# A helical minibinder against a Tunicatimonas STAS/SEC14 domain-containing protein

Target sequence: MEVTAISVQNALDKEFLHMDYNETTHWLYTRWMGDVTLEDVKKGGEEILKQVQVHSCAKVLNDNRDVTGSWDEANDWIQQDWMPRMIAAGLRKFAHIISPDIFAAMSVEEMATRASGYEMRIFEDIGEAKAWLRS

Starting binder, 80 residues: MTEEQKERIEEILEGMKRYAERERKRFKEEGLTLEEREKTAERVLRKFRAAHKRQGVFDDEIIEALVDVFEKLLDKIVKE

Here is the predicted structure of the unmutated complex.
């Protein structure tokens, strides 16, 4: 079983998002990296939504371990625009592997308090996140 | 305190400065009132404390010391 990897670059041609869909486990793995801007979050979010739709996948394994800096400014768009569309596309479980960068971690704490209509859980360990997605 | 923890604290302190600068620009661009800026700072400190508690890297004494530093930085931009 082979997966197709997708890379998304910012305006400076630097990769900020890697994703691949696992045909065996049926989750979309999304790995963000660096100090992502609001525009990067929107661009990456649209590509993730496309892959959720293409694969009809209900599970996202979102990996922020390489993210630095706050993305607080994206939380309104995530809550009000992106996540409703993700839910409509079939998303049920969103596992978030939290960044060790405290400012990035602050942003996901806020995202989790706003989560509604789907299951979101924060993990420090990728193995625990995977176990939760299988449950 | 381990050398890794000291490096982490230094990174956090530097990140506070970057965070505060982004908020200063946002406050100005969006025209936030003093009350809105104060509420923003309170929410930021709450999230900062919560994130540190989740990580469990530092004990409460160190977390509150970091919160105190961050609060002072945020207060400066709130009152500008």
């Amino acid at each position: 079983m082979e997966v197709t990897a997708i890379s998304v670059q910012n305006a400076l041609d630097k990769e900020f998002l890697h994703m691949d869909y696992n045909e065996t486990t049926h989750w979309l793995y999304t790995r963000w990296m660096g100090d992502v801007t609001l525009e990067d979050v929107k661009k990456g979010g649209e590509e993730i939504l496309k892959q959720v739709q293409v694969h009809s996948c209900a599970k996202v394994l979102n990996d922020n371990r390489d993210v630095t800096g706050s993305w607080d400014e994206a939380n309104d768009w995530i809550q009000q625009d992106w996540m409703p569309r993700m839910i409509a596309a079939g998303l049920r479980k969103f596992a978030h592997i939290i960044s060790p960068d405290i400012f990035a971690a602050m942003s996901v704490e806020e995202m989790a308090t706003r989560a509604s209509g789907y299951e979101m859980r924060i993990f420090e360990d990728i193995g625990e996140a995977k176990a939760w997605l299988r449950s | 305190m381990t050398e890794e923890q000291k490096e982490r604290i230094e990174e956090i302190l530097e990140g506070m400065k970057r965070y505060a600068e982004r908020e200063r620009k946002r406050f100005k661009e969006e025209g936030l009132t003093l009350e809105e800026r104060e509420k923003t700072a309170e929410r930021v400190l709450r999230k900062f404390r919560a994130a540190h508690k989740r990580q469990g890297v530092f004990d409460d004494e160190i977390i509150e010391a970091l919160v105190d530093v961050f609060e002072k930085l945020l207060d400066k931009i709130v009152k500008e």

The site on this Tunicatimonas protein centered on a helix carrying hydrophobic Ile102, Phe103, Ala105 and Met106, followed by charged Glu109, Glu110 and Arg114. Ile98, Pro100 and Ile122 lay on one flank, Ser70 and Asp72 on the other. The binder met it mainly with its first two helices.

All structures and outcomes here reflect a prediction model's view of the interface, not laboratory measurements. Each variant was compared with its parent, the best design up to that point.

## The hydrophobic center and its flanks

The first variant had tryptophan in place of Phe70, a binder helix 3 residue that rested against target Phe103. It was predicted to bind far worse. Tryptophan still reached Phe103, so the contacts did not explain the drop, though the larger ring may have fitted poorly.

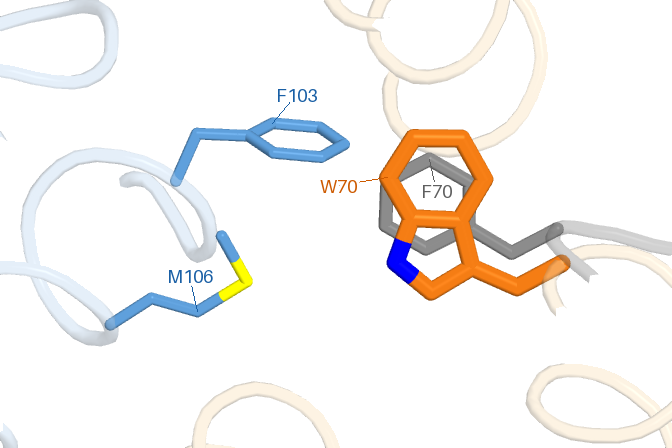
Tryptophan in place of binder Phe70 near Phe103 and Met106, with the old side chain gray, the new one orange and target residues blue. In every panel, a dashed line is a polar contact in that particular model; the text goes by what most predictions agree on, which may be fewer bonds.

Next came tryptophan in place of Arg8 (helix 1) and alanine in place of Arg54 (helix 2). Arg8 had hydrogen-bonded to the target's Pro100 backbone, while Arg54 paired with target Glu109 and lay against Ile122. The predicted effect was strongly negative. Neither replacement kept a steady target contact, and either loss could have been responsible.

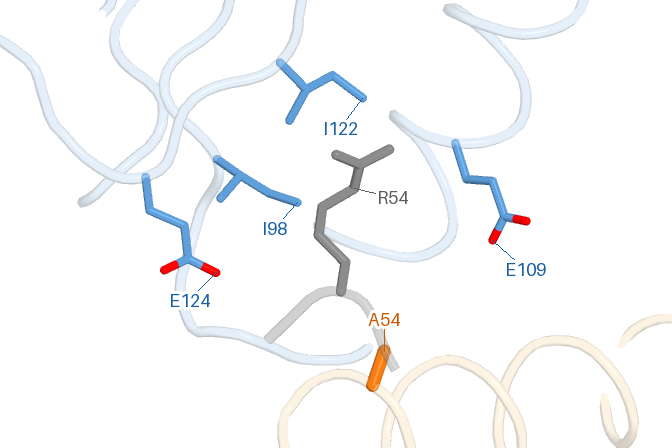
Alanine in place of binder Arg54, with target Ile98, Glu109, Ile122 and Glu124.

Threonine in place of Arg22 changed a helix 1 residue that hydrogen-bonded to the backbone of target Ser70. Predicted binding was about the same. The bond disappeared, as did binder Met16's contact with target Phe103, suggesting neither was essential.

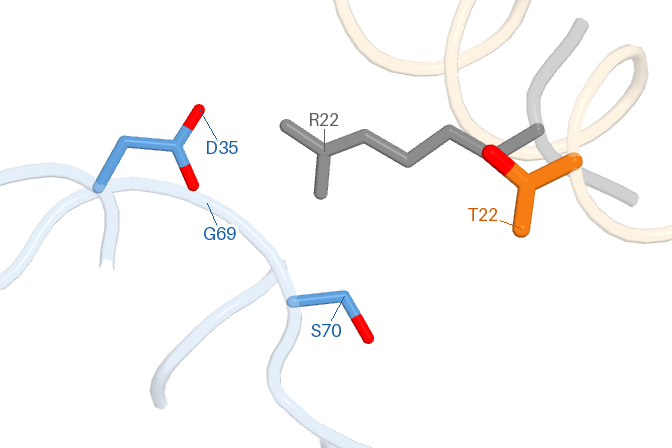
Threonine in place of binder Arg22, with target Asp35, Gly69 and Ser70.

Another variant combined valine in place of Tyr19 (helix 1) with leucine in place of Gln55 (helix 2). Tyr19 had touched target Ser70, Phe103 and Met106 and hydrogen-bonded to Asp72; Gln55 had bonded to the target's Pro100 backbone. The pair was predicted to impair binding severely. Valine retained only Phe103, leucine met Pro100 and Ile102, and binder Arg8 and Met16 lost their contacts. Tyr19's shrunken footprint was a plausible cause.

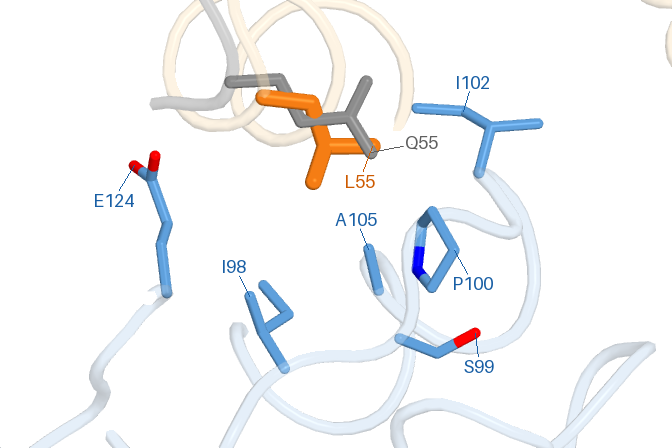
Leucine in place of binder Gln55, with target Ile98, Pro100, Ile102 and Ala105.

Leucine in place of Gln55, the hydrogen-bond donor to target Pro100, was then tried alone. It was predicted to improve binding, and this variant became the parent. Leucine nestled against target Ile98, Pro100 and Ile102, and binder Arg54 also reached Ile98, although binder Met16, Phe48 and Ala51 lost some packing. Covering this nonpolar patch apparently outweighed the hydrogen bond, which also implicated valine in the preceding drop.

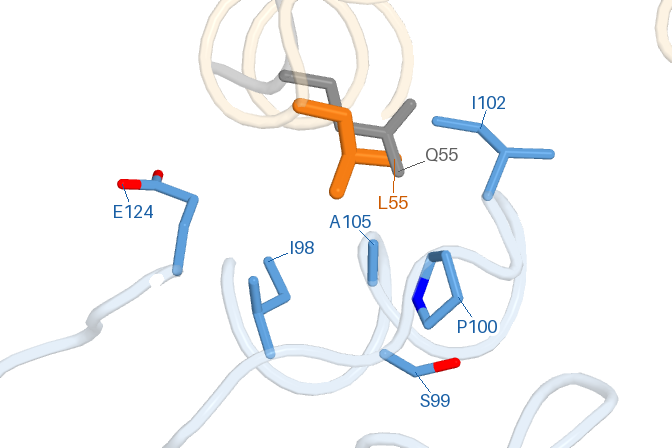
Leucine alone in place of binder Gln55, with target Ile98, Pro100, Ile102 and Ala105.

## Around target Phe103 and Met106

Helix 2 received isoleucine in place of Val44, which grazed target Met106, and tyrosine in place of Phe48, which sat against target Ile102 and Met106. This variant was predicted to bind worse. Isoleucine still only brushed Met106 and tyrosine added target Phe103, so the contacts offered no clear explanation.

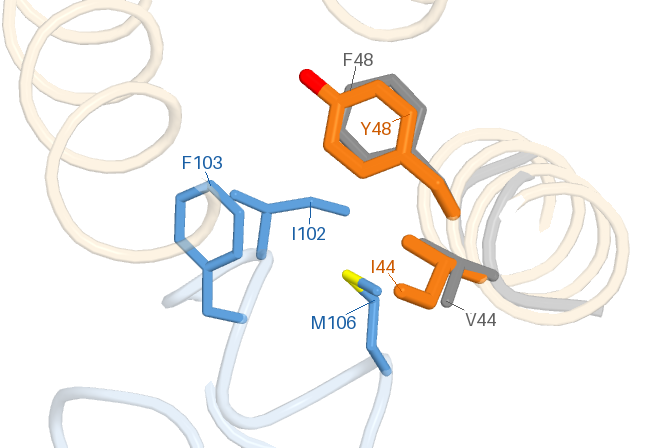
Isoleucine in place of binder Val44 and tyrosine in place of Phe48, with target Ile102, Phe103 and Met106.

Tyrosine in place of Phe48, the neighbor of target Ile102 and Met106, was also paired with methionine in place of Phe70, which leaned on target Phe103. The predicted effect was neutral. Tyrosine kept both contacts, methionine scarcely reached Phe103, and binder Met16 regained it. Tyrosine thus seemed tolerable, at least in this combination.

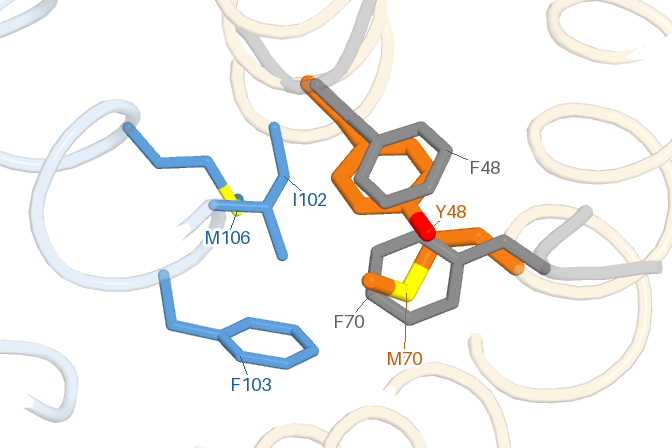
Tyrosine in place of binder Phe48 and methionine in place of Phe70, with target Ile102, Phe103 and Met106.

Phenylalanine in place of Tyr19 removed just the hydroxyl from a residue touching target Ser70, Asp72, Phe103 and Met106. The predicted effect was negative. The ring stayed on Phe103 and Met106 but lost Ser70 and the hydrogen bond to Asp72, so the hydroxyl probably anchored it to that polar loop and its surroundings.

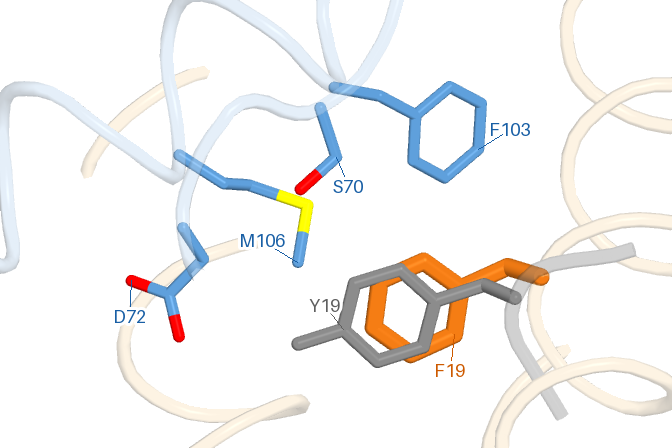
Phenylalanine in place of binder Tyr19, with target Ser70, Asp72, Phe103 and Met106.

## The charged end of the target helix

Two helix 2 edits came together: lysine in place of Arg43 and asparagine in place of Lys47. Arg43 had formed a salt bridge with target Glu110, close to the like-charged Arg114. Lys47 had bridged to target Asp72 and Glu110 and lain against Met106. The variant was predicted to bind better and became the parent.

Lys43 kept arginine's charge contacts. Asn47 gave up both salt bridges but hydrogen-bonded to Glu110 and fitted against target Met106, Glu109 and Glu110. Binder Ala50 newly reached Glu109, and binder Phe70 reached Met106. The shorter side chains may have allowed a closer fit, but neither edit was tested alone.

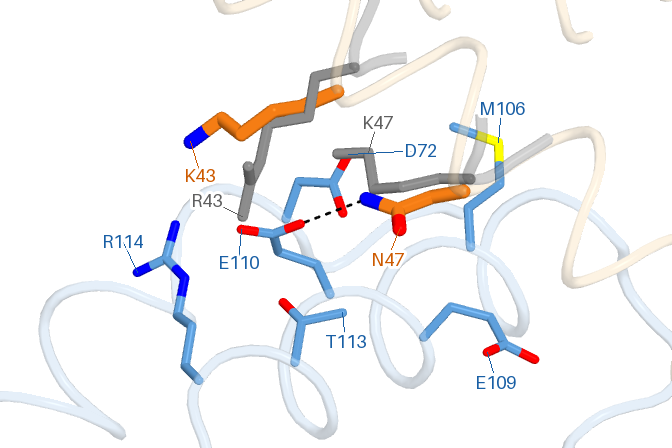
Lysine in place of binder Arg43 and asparagine in place of Lys47, with target Asp72, Met106, Glu109, Glu110 and Arg114.

Further along helix 2 came glutamate in place of Ala50, which touched target Glu109, and serine in place of Ala51, which touched target Ala105 and Met106. Together they were predicted to impair binding. Glu50 made little contact with Glu109, while Ser51 added target Ile102 and hydrogen bonds to the Ala105 and Met106 backbone. Acid repelling acid, or the cost of burying a hydroxyl, could have been to blame.

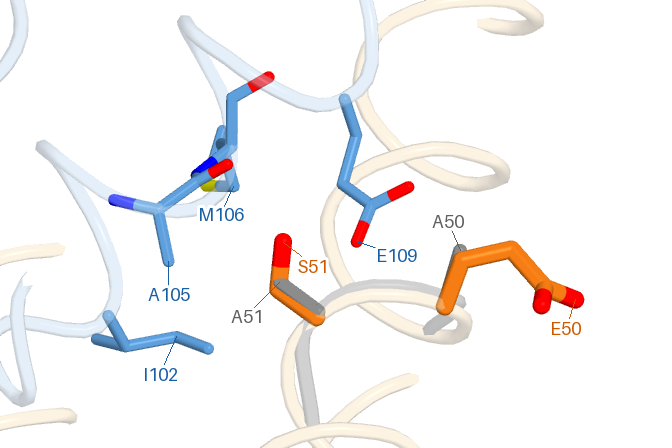
Glutamate in place of binder Ala50 and serine in place of Ala51, with target Ile102, Ala105, Met106 and Glu109.

One variant carried lysine in place of Arg22, by now only skimming target Ser70, and tyrosine in place of Lys43, the partner of target Glu110. Predicted binding was essentially unchanged. Lys22 formed a salt bridge with target Glu73, while tyrosine hardly touched Glu110. The exchanges may have canceled, or both may have mattered little.

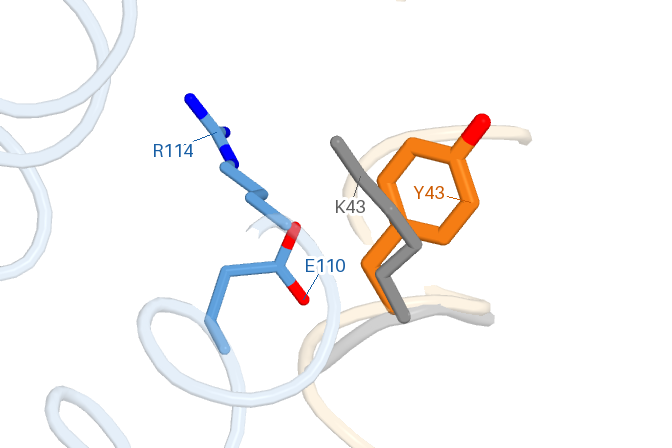
Tyrosine in place of binder Lys43, with target Glu110 and Arg114.

For arginine in place of Ala50, beside target Glu109, the predicted effect was neutral. Arginine kept that contact and hydrogen-bonded to target Thr113. The position evidently had room, but the extra bond brought no clear benefit.

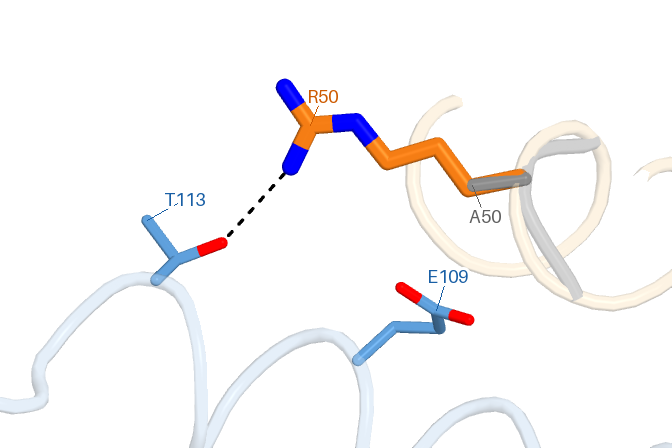
Arginine in place of binder Ala50, with target Glu109 and Thr113.

## The Pro100 loop and the helix 1 face

Leucine in place of Gly15 added a side chain where helix 1 only just met target Phe103. This variant was predicted to bind worse. Leucine pressed against Phe103 and binder Lys43 gained a bridge to target Asp72, but binder Arg8, Ile12 and Tyr19 lost target Pro100, Ile102 and Ser70, respectively. The bulk probably displaced helix 1.

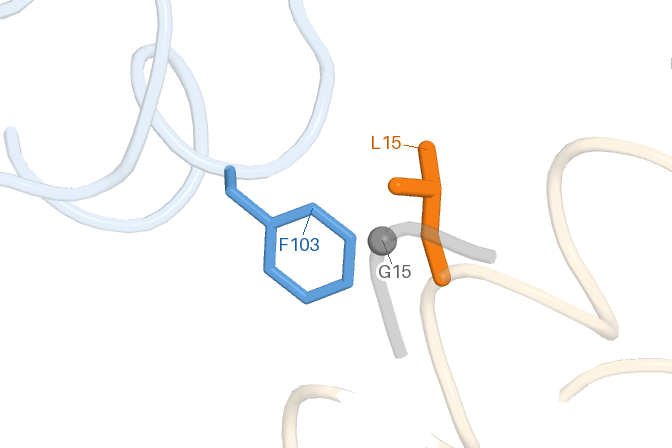
Leucine in place of binder Gly15, with target Phe103.

Helix 2 then took phenylalanine in place of His52, which contacted target Ile102, and tyrosine in place of Leu55, which covered target Ile98, Pro100 and Ile102. The predicted effect was strongly negative. Phe52 stayed on Ile102. Tyr55 lost Ile98 but added target Ala105 and a bond to the Ser99 backbone, while binder Ala51 and Phe70 left target Met106. The two larger rings may have shifted the binder.

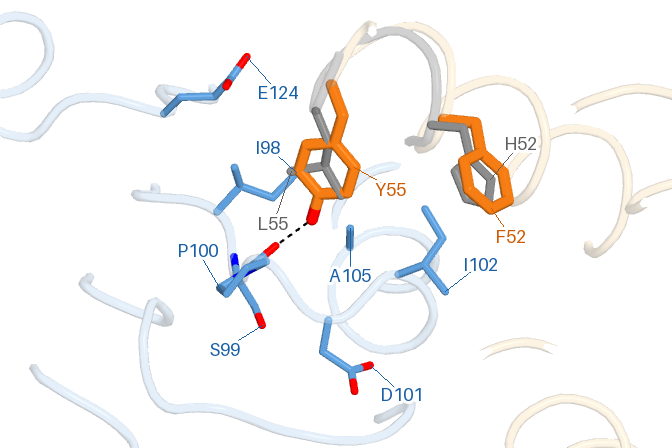
Phenylalanine in place of binder His52 and tyrosine in place of Leu55, with target Ile98, Ser99, Pro100, Ile102 and Ala105.

Glycine in place of Asn47 was combined with arginine in place of Leu55. The old residues had engaged the target's Met106, Glu109 and Glu110, and its Ile98, Pro100 and Ile102, respectively. Binding was predicted to be worse. Glycine made only faint contact, and arginine bonded to the target's Ser99 and Pro100 backbone but lost Ile98. Contacts from binder Arg8, Ile12 and Lys43 also vanished. Gains elsewhere apparently could not offset these losses.

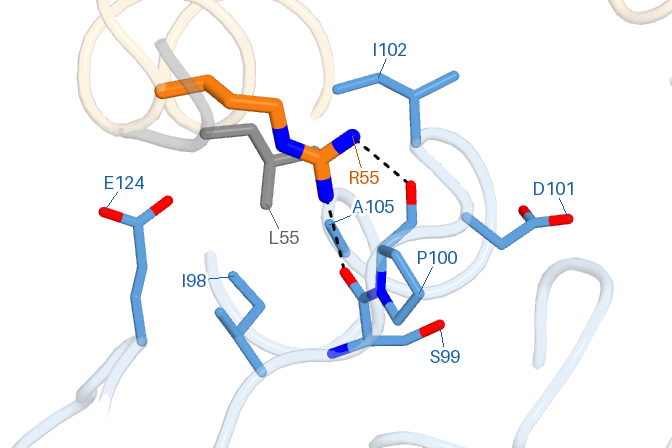
Arginine in place of binder Leu55, with target Ile98, Ser99, Pro100 and Ile102.

On helix 1, leucine in place of Ile12, which touched target Ile102, came with aspartate in place of Tyr19, which spanned target Ser70, Asp72, Phe103 and Met106. The variant was predicted to bind far worse. No reliable bound arrangement emerged, so contacts could not be read. Losing the ring and putting an acid near Asp72 was a likely cause, though leucine may have contributed.

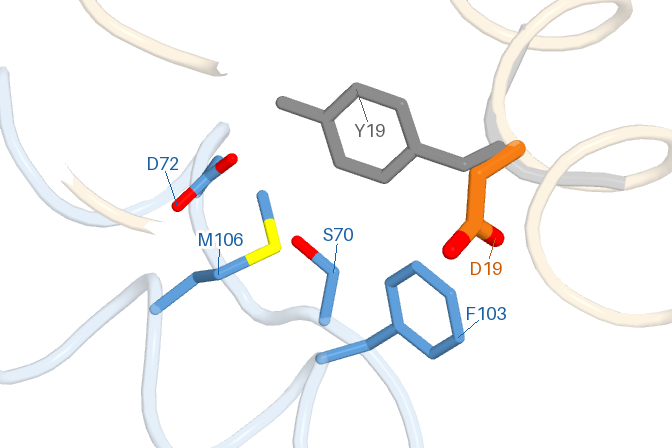
Aspartate in place of binder Tyr19, overlaid on the parent's pose, with target Ser70, Asp72, Phe103 and Met106.

Tryptophan in place of Arg22, which lightly touched target Ser70, left predicted binding about the same. The ring lay against target Asp72 and Glu73. As with threonine and lysine, this edge position seemed to have little influence.

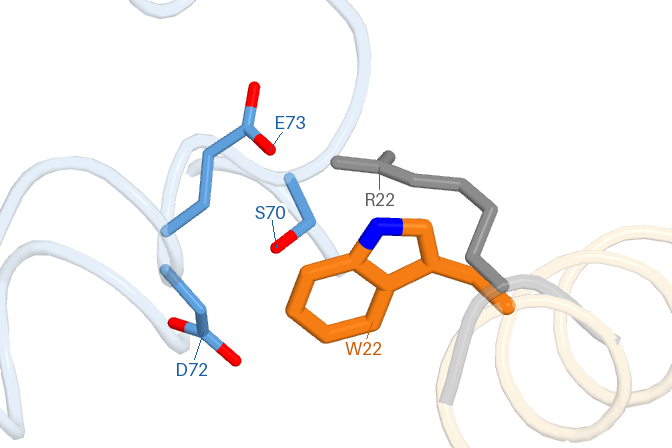
Tryptophan in place of binder Arg22, with target Ser70, Asp72 and Glu73.

## What the target wants

The best design had lysine in place of Arg43, asparagine in place of Lys47 and leucine in place of Gln55. It was predicted to bind far better than the start, with a confidently modeled interface.

Final binder: MTEEQKERIEEILEGMKRYAERERKRFKEEGLTLEEREKTAEKVLRNFRAAHKRLGVFDDEIIEALVDVFEKLLDKIVKE

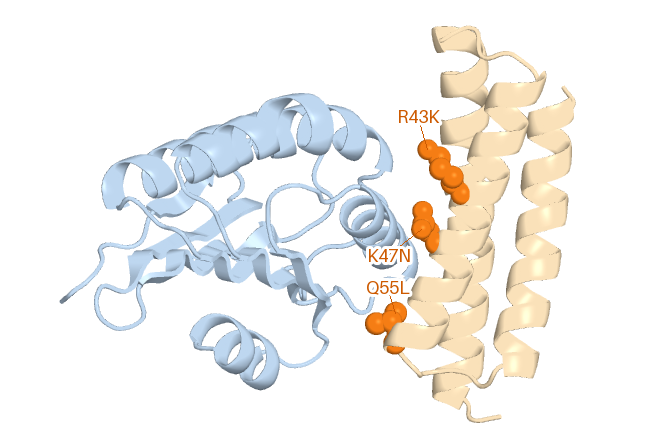
The final complex, with the target pale blue, the binder pale orange and side chains differing from the start as orange spheres.

The predictions favored leucine at binder position 55, covering target Ile98, Pro100 and Ile102, and tyrosine at 19, with its ring on target Phe103 and Met106 and its hydroxyl on Asp72. Lys43 and Asn47 were favored as a pair facing target Glu110. Binder Ile12, Phe48, Ala51, His52 and Phe70 completed the central packing, and the predictions supported keeping Arg8 and Arg54, tested only together, for target Pro100 and Glu109. Position 22 was permissive, and 50 accepted alanine or arginine.

The predictions argued against bulk at binder position 15, tryptophan at 70 and loss of Tyr19's hydroxyl. Less certainly, since these came in paired edits, they disfavored acids facing target Asp72 or Glu109, and tyrosine or arginine at 55. Extra hydrogen bonds were no guarantee of better predicted binding.